# A three-helix minibinder on D-lactate dehydratase: what each interface position does

Target, a eukaryotic D-lactate dehydratase (possibly one domain of it): MTDKPVPRKVALAVTSYFGPFYDDGSKTGLFWSEAAHPFDVFTKAGFEVDLVSETGTVGLDEHSTKEPFLAKEDIEAFEDKSSGINAQLKSVKKASDLNPSDYGIFFAAGGHGVLFDFPNATNLLELASQIYDNGGIVSAVCHGPAIFENLKDKKTGEHLGKGKTLTGFTNLGEEQIGVVAAVKKYNLKFNQTVFEEIGATWSPPPSPFEVYSVVDGRIATGSNPASAADTANSAIKAFNSLSV
Starting minibinder, 70 residues: MSKISEIAEALEKYVKSLNSKDGDDDDFDDDGFSDNYLIFIFLYRYYARGEITGKEFDRLFEMAMKLRKR

Predicted complex (target, then binder):
């Protein structure tokens, strides 16, 4: 075990992918609320938060910045370019520049963009794995669980998610928003496929867009964009349990 | 007429309007992404306002998919 307390600091991981995906010509990337809501939850709980991506770049999923996914209560925060989250989005850190020992929580935000890069984002994977090995929390919401495909437990060499109860974005949700063909076209994997392959136990929400998160030890996952704040709270709950 | 029945009726009318714009009834389902998304957005607005539950959303979405023309 380390002789250092787990730091009250979050590495909020976002995709570096910003590009084609949707049939309507819109680009995918980071789902804005899945960074904004966790950022607010963590900062109000006394955590420092750094946004990080594999390359230090970020683009916003173009569906995420419009109603109804940009909720009425979020419009002012989104439009305030100097707000805390929007200021951080201008200064996203590069994963290779971060020291894992500075962070107690790795939180993976979603958006379909994560499906393109998180599975093979070598430096994000190393950051998450080392934060966990140091005794910290790994958390992911919506499509963010794509990180689990190649995320390993440093002590066992197995998938970090192996034998864990996890949730994420449902296959039914992918059908409902009409992106199954796009996922296949770009040779991407559904969360449920990743969980099956790594030996995780899938825990579904009651329906695809209901607020839902689960905690299993030091791993906290959530299903969909509406679950982002709840997932951050679940990560904090797991973090607070480290002290007891 | 219940609120869910009113929404279902409005949804049926909306889906029929989408079908009439396709113009072709064979394997023209590569446009289904945008139709699925439009139907999703229609229902999600009711869901986000608390007017239907997640289960009611799912049931209404299934109904809409059965009403789509090829």
């Amino acid at each position: 075990m380390t002789d250092k307390p787990v730091p009250r600091k979050v590495a909020l991981a976002v995709t570096s992918y910003f590009g084609p995906f949707y049939d309507d010509g819109s680009k995918t990337g980071l789902f804005w609320s899945e960074a904004a809501h966790p950022f607010d939850v963590f900062t109000k709980a006394g955590f420092e938060v750094d946004l990080v991506s594999e390359t230090g770049t970020v683009g916003l999923d173009e569906h995420s910045t419009k109603e109804p996914f940009l909720a009425k209560e979020d419009i002012e925060a989104f439009e305030d370019k100097s707000s805390g989250i929007n200021a951080q989005l201008k200064s996203v850190k590069k994963a290779s520049d971060l020291n894992p020992s500075d962070y107690g929580i790795f939180f993976a935000a979603g958006g379909h963009g994560v499906l393109f890069d998180f599975p093979n984002a070598t430096n994000l994977l190393e950051l998450a794995s080392q934060i966990y090995d140091n005794g910290g929390i790994v958390s992911a919401v919506c499509h963010g669980p794509a990180i689990f495909e190649n995320l390993k437990d440093k002590k066992t060499g197995e998938h970090l998610g192996k034998g864990k109860t996890l949730t994420g974005f449902t296959n039914l949700g992918e059908e409902q928003i009409g992106v199954v063909a796009a996922v296949k076209k770009y040779n991407l994997k559904f969360n449920q496929t990743v969980f099956e392959e790594i030996g995780a136990t899938w825990s579904p929400p009651p329906s695809p867009f209901e607020v839902y998160s689960v905690v299993d030890g030091r791993i906290a996952t959530g299903s969909n964009p509406a679950s982002a704040a709840d997932t951050a709270n679940s990560a904090i709950k797991a973090f607070n349990s480290l002290s007891v | 007429m219940s609120k869910i029945s009113e929404i279902a009726e409005a949804l049926e009318k909306y889906v029929k309007s989408l079908n009439s714009k396709d113009g072709d009834d064979d394997d023209f389902d590569d446009d289904g992404f945008s139709d699925n998304y439009l139907i999703f957005i229609f229902l999600y607005r009711y869901y986000a306002r608390g007017e239907i539950t997640g289960k009611e959303f799912d049931r209404l979405f299934e109904m809409a998919m059965k009403l789509r023309k090829r």

The site on the target was a patch built from several segments. Loops supplied Asp23, His63, Pro68, Phe69 and the stretch from Pro206 to Glu210, while helical residues from Glu175 to Ala182 supplied most of the rest, with Gly178 in a short break between them. The surface was therefore mixed: greasy at Pro68, Phe69, Ile177 and Phe209, polar at Gln176 and Ser207, and acidic at Asp23 and Glu175.

The binder met it mainly with helix 2. Phe33, Tyr37, Phe40, Ile41, Tyr44 and Tyr47 lined the modelled contact face, and helix 3 added Phe57, Asp58 and Phe61 around Gln176. Nothing here was tested at the bench: the structures are models, and each effect was called from how a structure prediction model scored the interface.

Each design below was compared with the parent sequence, meaning the best one so far.

## Tyr47 and the Phe209 loop

The first design carried one substitution, Tyr47 to Gly, and it is predicted to be strongly damaging. In the parent sequence, the Tyr47 side chain lay against the target's Phe209 and hydrogen-bonded to that residue's backbone. Glycine has no side chain to do either, and position 47 was left without a lasting contact. The neighboring Tyr44 also lost its packing on Phe209. The likely reason is the loss of an aromatic, hydrogen-bonding group beside an aromatic target residue. The parent sequence stayed as it was.

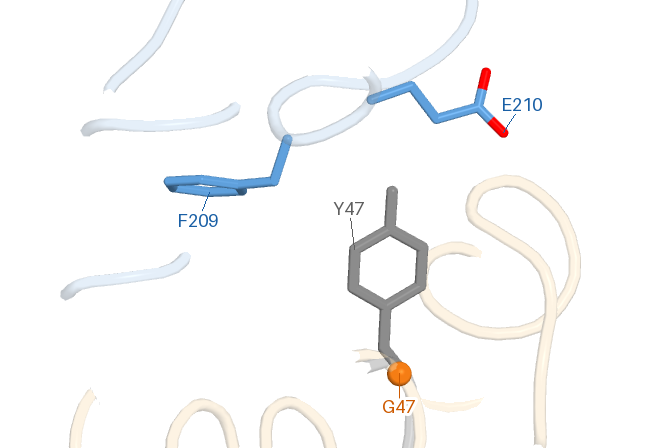
Tyr47 to Gly in close-up, with the old side chain in gray, the new one in orange and the target's Phe209 and Glu210 in blue. The close-ups each come from a single predicted structure, whose polar contacts are dashed; a bond that most other predictions lack is treated as absent in the text.

## The face of helix 2, from position 33 to position 40

Next came three substitutions together: Phe33 to Trp, Phe40 to Gln and Gly54 to Ser. The combination is predicted to be strongly damaging, so it was dropped. Phe33 had packed on the target's Asp23 and Gly178, and Phe40 on Phe69, Gln176, Ile177 and Phe209, while Gly54 only grazed Ser207 and Glu210. The model could not place this variant reliably, so its new contacts cannot be read. Putting polar glutamine into the greasy pocket around Phe40 may have hurt, but this design cannot separate the three changes.

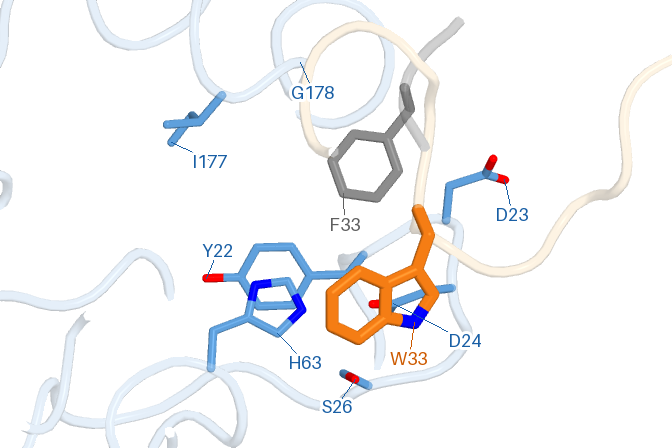
Phe33 to Trp, laid onto the earlier design's pose, near the target's Tyr22, Asp23, His63 and Gly178.

Ser34 to Gly was tried alone, and it is predicted to be advantageous. Position 34, on helix 2, had no lasting contact with the target before or after. The differences appeared on helix 3, where the backbone of Gly54 and the side chain of Asp58 each gained a hydrogen bond to the target's Ser207. A small shift of the binder could link the two, but the contacts do not show how. Gly34 was kept, giving a new parent sequence.

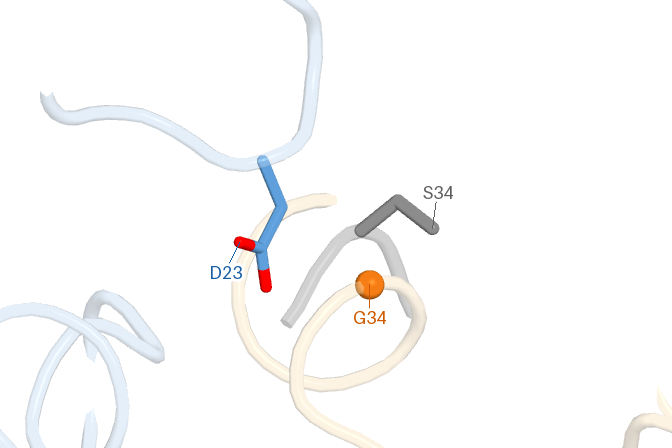
Ser34 to Gly in close-up, with the target's Asp23.

Phe40 to Val, a single substitution, is predicted to be strongly damaging. Phe40 sat in the middle of the modelled interface, against the target's Phe69, Gln176, Ile177 and Phe209. Valine is still hydrophobic but much smaller and not aromatic, so it probably could not fill the same space. No trustworthy placement came back for the variant, and the parent sequence was retained.

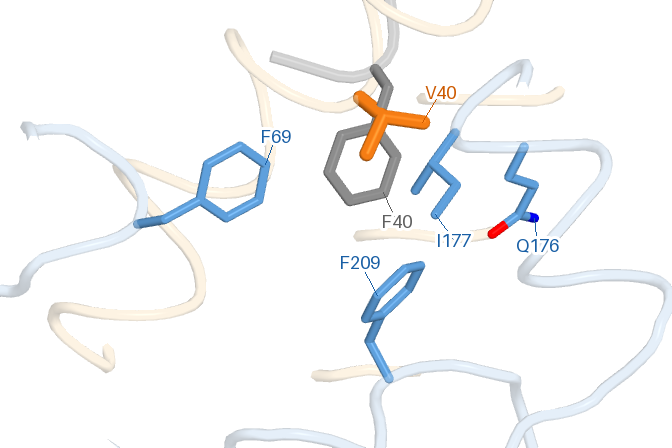
Phe40 to Val in close-up, with the target's Phe69, Gln176, Ile177 and Phe209.

Phe40 to Leu put a larger aliphatic side chain at the same spot, again on its own, and it too is predicted to be strongly damaging. Leucine comes closer to phenylalanine in size but lacks the flat ring, which suggests that greasiness alone was not enough between Phe69 and Phe209. Once more the pose was too uncertain to show what replaced the old contacts. Phe40 remained.

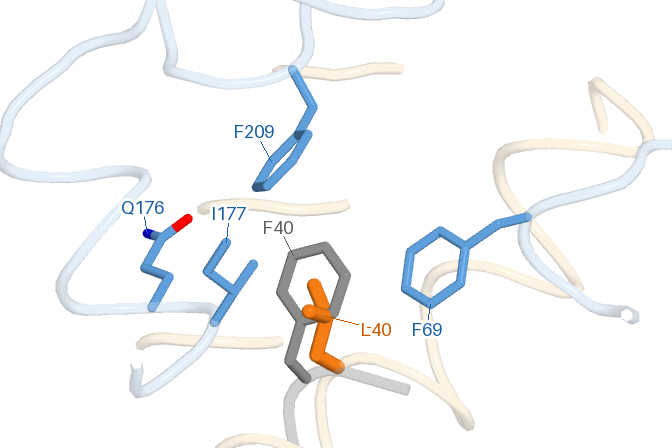
Phe40 to Leu in close-up, with the target's Phe69, Gln176, Ile177 and Phe209.

Phe33 to Met, at the start of helix 2, is predicted to be tolerated, with no clear change either way. In this parent sequence Phe33 packed on the target's Gly178. Methionine kept that contact and also reached Tyr22, Asp23 and Val179. The wider contact brought no predicted gain. A flexible hydrophobic side chain seems able to stand in for the ring here, unlike the aliphatic ones tried at position 40. Phe33 was left in place.

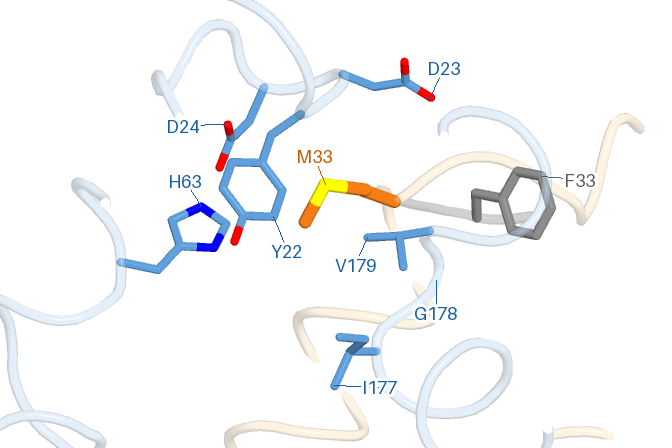
Phe33 to Met in close-up, with the target's Tyr22, Asp23, Gly178 and Val179.

## The Pro68 edge and the aromatic row

Gly32 to Glu, Arg45 to Lys and Ala48 to Gln were made together, and the set is predicted to be advantageous. All three positions are on helix 2. Glu32 made no lasting contact, just like the glycine before it, and Lys45 grazed the target's Pro68 much as Arg45 had. Gln48 was the visible difference: where alanine had touched nothing, its side chain packed on Pro68 and hydrogen-bonded to that residue's backbone. Its longer, polar side chain is a plausible source of the gain, though it was never tested alone. All three substitutions passed into the parent sequence.

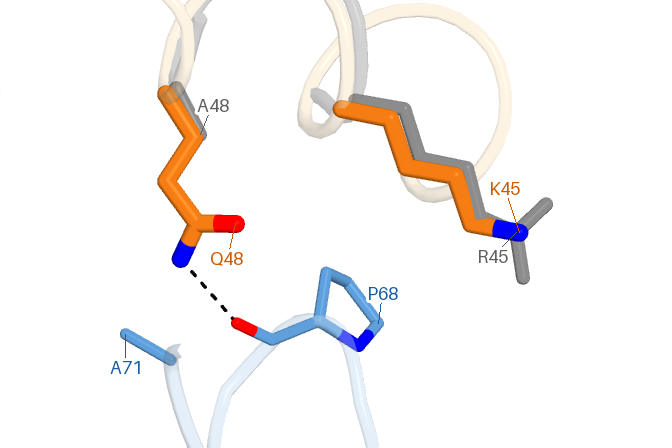
Ala48 to Gln and Arg45 to Lys in close-up, with the target's Pro68 and Ala71.

The following design combined Phe40 to Tyr, Tyr44 to Leu and Phe61 to Ile, and it is predicted to be strongly damaging. Before the change, Tyr44 packed on the target's Pro68, Phe69 and Phe209, Phe40 filled its usual pocket, and Phe61 on helix 3 lay against Gln176. The variant had no dependable pose. Two aromatic rings were lost and a hydroxyl was added at a third, and any of these could have contributed. The parent sequence did not change.

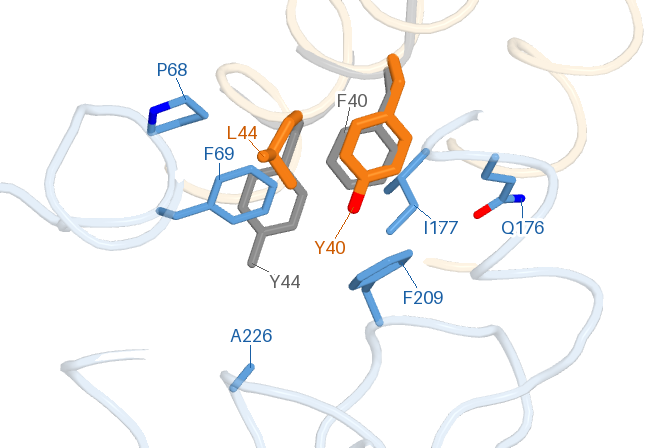
Phe40 to Tyr and Tyr44 to Leu, laid onto the earlier design's pose, with the target's Pro68, Phe69, Gln176, Ile177 and Phe209.

Tyr37 to Phe, Tyr44 to Ile and Phe61 to Gly formed another triple, which is also predicted to be strongly damaging. Tyr37 had packed on the target's His63 and Phe69. Phenylalanine would preserve the ring there, so the heavier suspicion falls on positions 44 and 61, where aromatic side chains disappeared. That remains a guess, since the three were not separated and the model gave no reliable arrangement. None was kept.

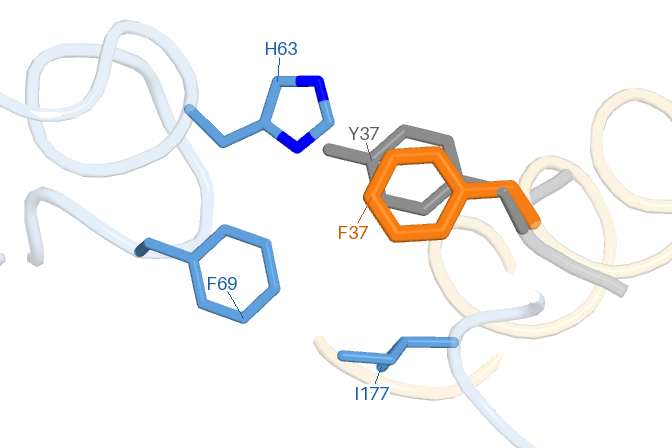
Tyr37 to Phe, laid onto the earlier design's pose, with the target's His63, Phe69 and Ile177.

## Position 33 and its neighbors on helix 2

Phe33 to Met was repeated in the newer parent sequence, and it is again predicted to be tolerated. Phe33 now packed on the target's Tyr22, Asp23, Asp24, His63, Gly178 and Val179. Methionine held on to Tyr22, Asp24, His63 and Gly178 but lost Asp23 and Val179. Losing part of the contact made no clear difference, which suggests that this edge of the site is forgiving. Phe33 stayed.

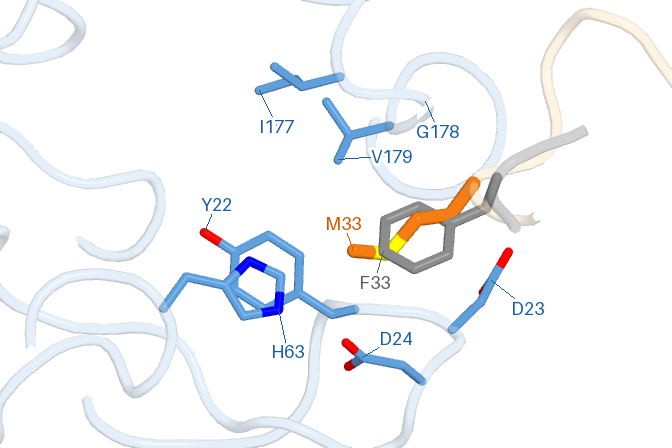
Phe33 to Met in the newer parent sequence, with the target's Tyr22, Asp24, His63 and Gly178.

Leu11 to Val, Phe28 to Asp and Phe33 to Asp were then combined, a set predicted to be tolerated. Positions 11 and 28 had no lasting contact in either version. Asp33 gave up most of the packing made by phenylalanine, keeping Gly178, and hydrogen-bonded to the backbone of the target's Ala181. It also sat near Asp23, which has the same charge. Elsewhere, Tyr37 gained packing on Ile177 and Phe57 lost its packing on Gln176. The new hydrogen bond may have offset the lost packing and the charge clash. The parent sequence was unchanged.

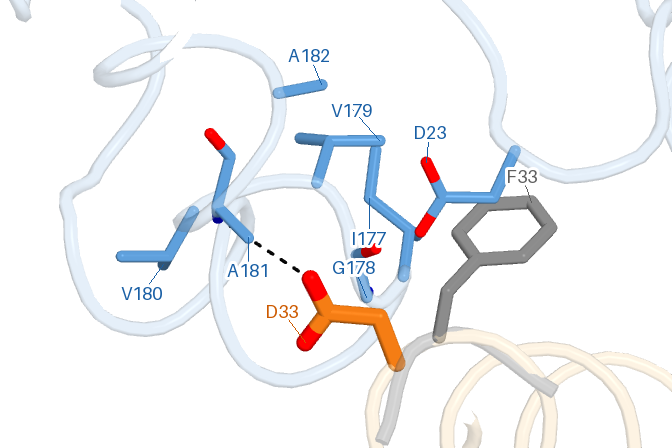
Phe33 to Asp in close-up, with the target's Asp23, Gly178, Val179 and Ala181.

Asp22 to Glu, Asn36 to Met and Ile41 to Lys came as a group, and the result is predicted to be tolerated. Position 22, on helix 1, was away from the target throughout. Asn36 had hydrogen-bonded to the backbone of Glu175 and packed on Gly178; methionine kept only the packing. Lys41 still packed on Pro68, as isoleucine had, and Tyr37 gained contact with Ile177. Lysine's long aliphatic stretch could explain why Pro68 accepted it. These substitutions were not carried forward.

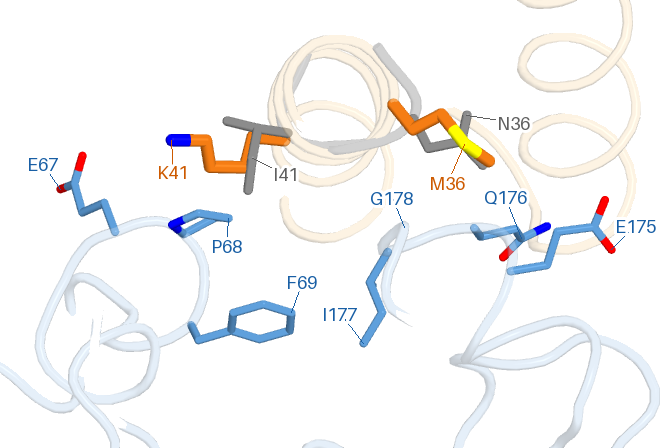
Asn36 to Met and Ile41 to Lys in close-up, with the target's Pro68, Glu175 and Gly178.

Phe33 to Tyr, Phe40 to Tyr and Lys55 to Ala made up a design predicted to be strongly damaging. Here the contacts hardly moved. Tyr40 touched the same four target residues as Phe40, Tyr33 kept most of its neighbors, and position 55 still grazed Ser207 and Glu210. The one loss elsewhere was Tyr44's packing on Phe209. An added hydroxyl in the greasy pocket around position 40 might be unwelcome, but the contacts do not account for so large a drop. The parent sequence stood.

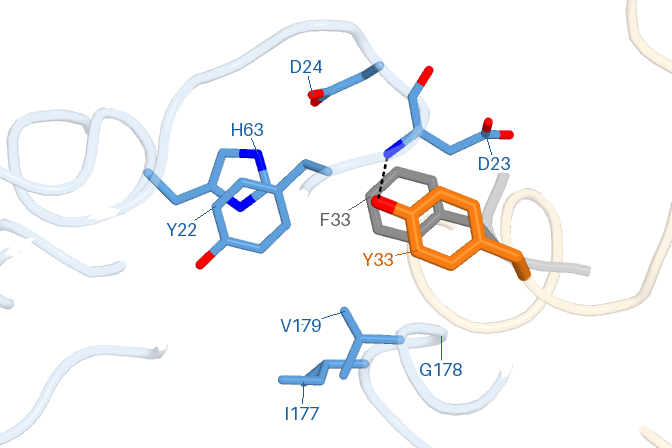
Phe33 to Tyr in close-up, with the target's Tyr22, Asp23, Gly178 and Val179.

## The center of helix 2, and position 65 on helix 3

Tyr37 to Ile, Phe40 to Gln and Lys45 to Ile were substituted together, and the design is predicted to be strongly damaging. It removed the ring that had packed on the target's His63 and Phe69, and the one set among Phe69, Gln176, Ile177 and Phe209. Lys45 had only brushed Pro68. No credible pose was available for the variant. A polar side chain at position 40 is a likely contributor, given that even valine and leucine failed there alone. All three were discarded.

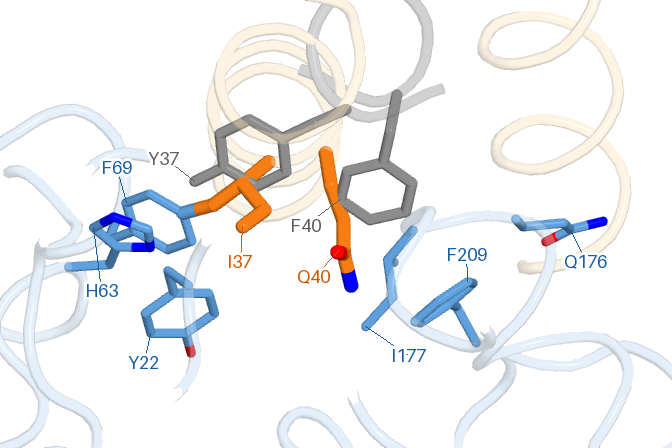
Phe40 to Gln and Tyr37 to Ile in close-up, with the target's His63, Phe69, Gln176, Ile177 and Phe209.

Ser17 to Ala, Phe33 to Asp and Met65 to Lys were introduced as a set, and it is predicted to be advantageous. Position 17 faced away from the target. Asp33 packed on Gly178 and Val179 and hydrogen-bonded to the backbone of Val180 and Ala181, though it again sat near like-charged Asp23. On helix 3, Met65 had touched nothing, whereas Lys65 formed a salt bridge with the target's Glu175. Asn36 lost its packing on Gly178. The opposite charges at Lys65 and Glu175 offer a reasonable explanation, but the set was not taken apart. All three joined the parent sequence.

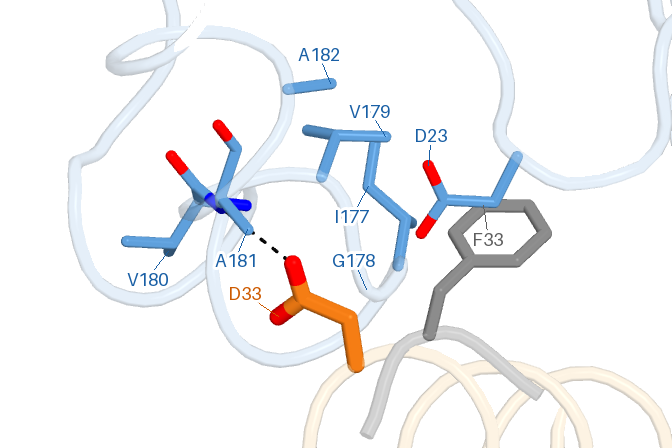
Phe33 to Asp in close-up, with the target's Asp23, Gly178, Val179, Val180 and Ala181.

Ile41 to Lys was tested by itself in this parent sequence and is predicted to be tolerated. Isoleucine had packed on the target's Pro68 and Phe69; lysine kept Pro68 and lost Phe69, while Tyr37 gained a hydrogen bond to His63. That gain may have balanced the lost packing. Ile41 was retained.

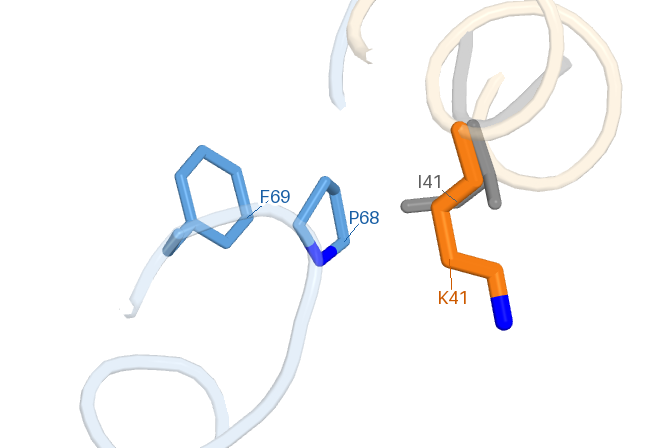
Ile41 to Lys in close-up, with the target's Pro68 and Phe69.

The best design overall was therefore the parent sequence holding Ala17, Glu32, Asp33, Gly34, Lys45, Gln48 and Lys65. It is predicted to be far better than the starting minibinder, with a confidently modelled interface.

Final minibinder: MSKISEIAEALEKYVKALNSKDGDDDDFDDDEDGDNYLIFIFLYKYYQRGEITGKEFDRLFEMAKKLRKR

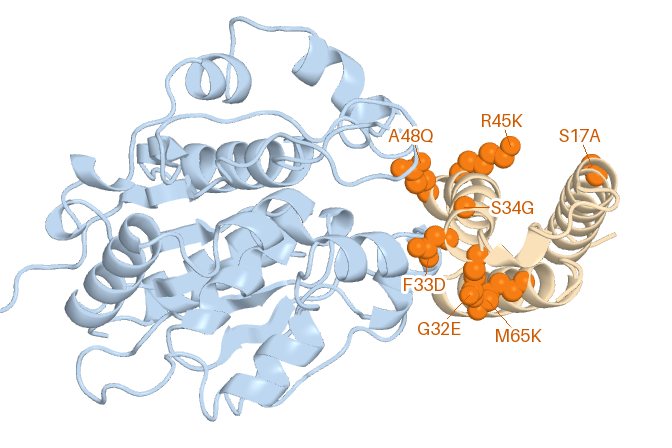
The whole final complex, with the target in pale blue, the binder in pale orange and the side chains that differ from the start as orange spheres.

## What this target wants from a binder

The predictions favor an aromatic row along helix 2, set against the target's Phe69, Ile177 and Phe209. Position 40 gave the clearest signal. Phenylalanine was favored there, valine and leucine were each strongly damaging alone, and glutamine and tyrosine appeared only in damaging combinations. Tyr47 also looked important, although glycine was its only replacement. Tyr37, Tyr44 and Phe61 are best kept aromatic, with less certainty, because they were changed only in groups.

The edges gave more room. Position 33 accepted methionine, and aspartate there appeared in one tolerated set and one advantageous set, so a large hydrophobic side chain was not required. Position 41 accepted lysine as well as isoleucine beside Pro68. A side chain at position 48 that can both pack on Pro68 and hydrogen-bond to its backbone, as glutamine did, looked useful. So did a positive charge at position 65, facing Glu175. Both came in with companions, so their individual shares remain unknown.

What the predictions advise against is trimming or adding polarity at position 40, removing the side chain at position 47, and stripping several aromatic residues from the center at once. Acidic residues near Asp23 or Glu175 also deserve caution on simple charge grounds, although the final design carried Asp33, Glu32 and Glu62 close to them and was still favored.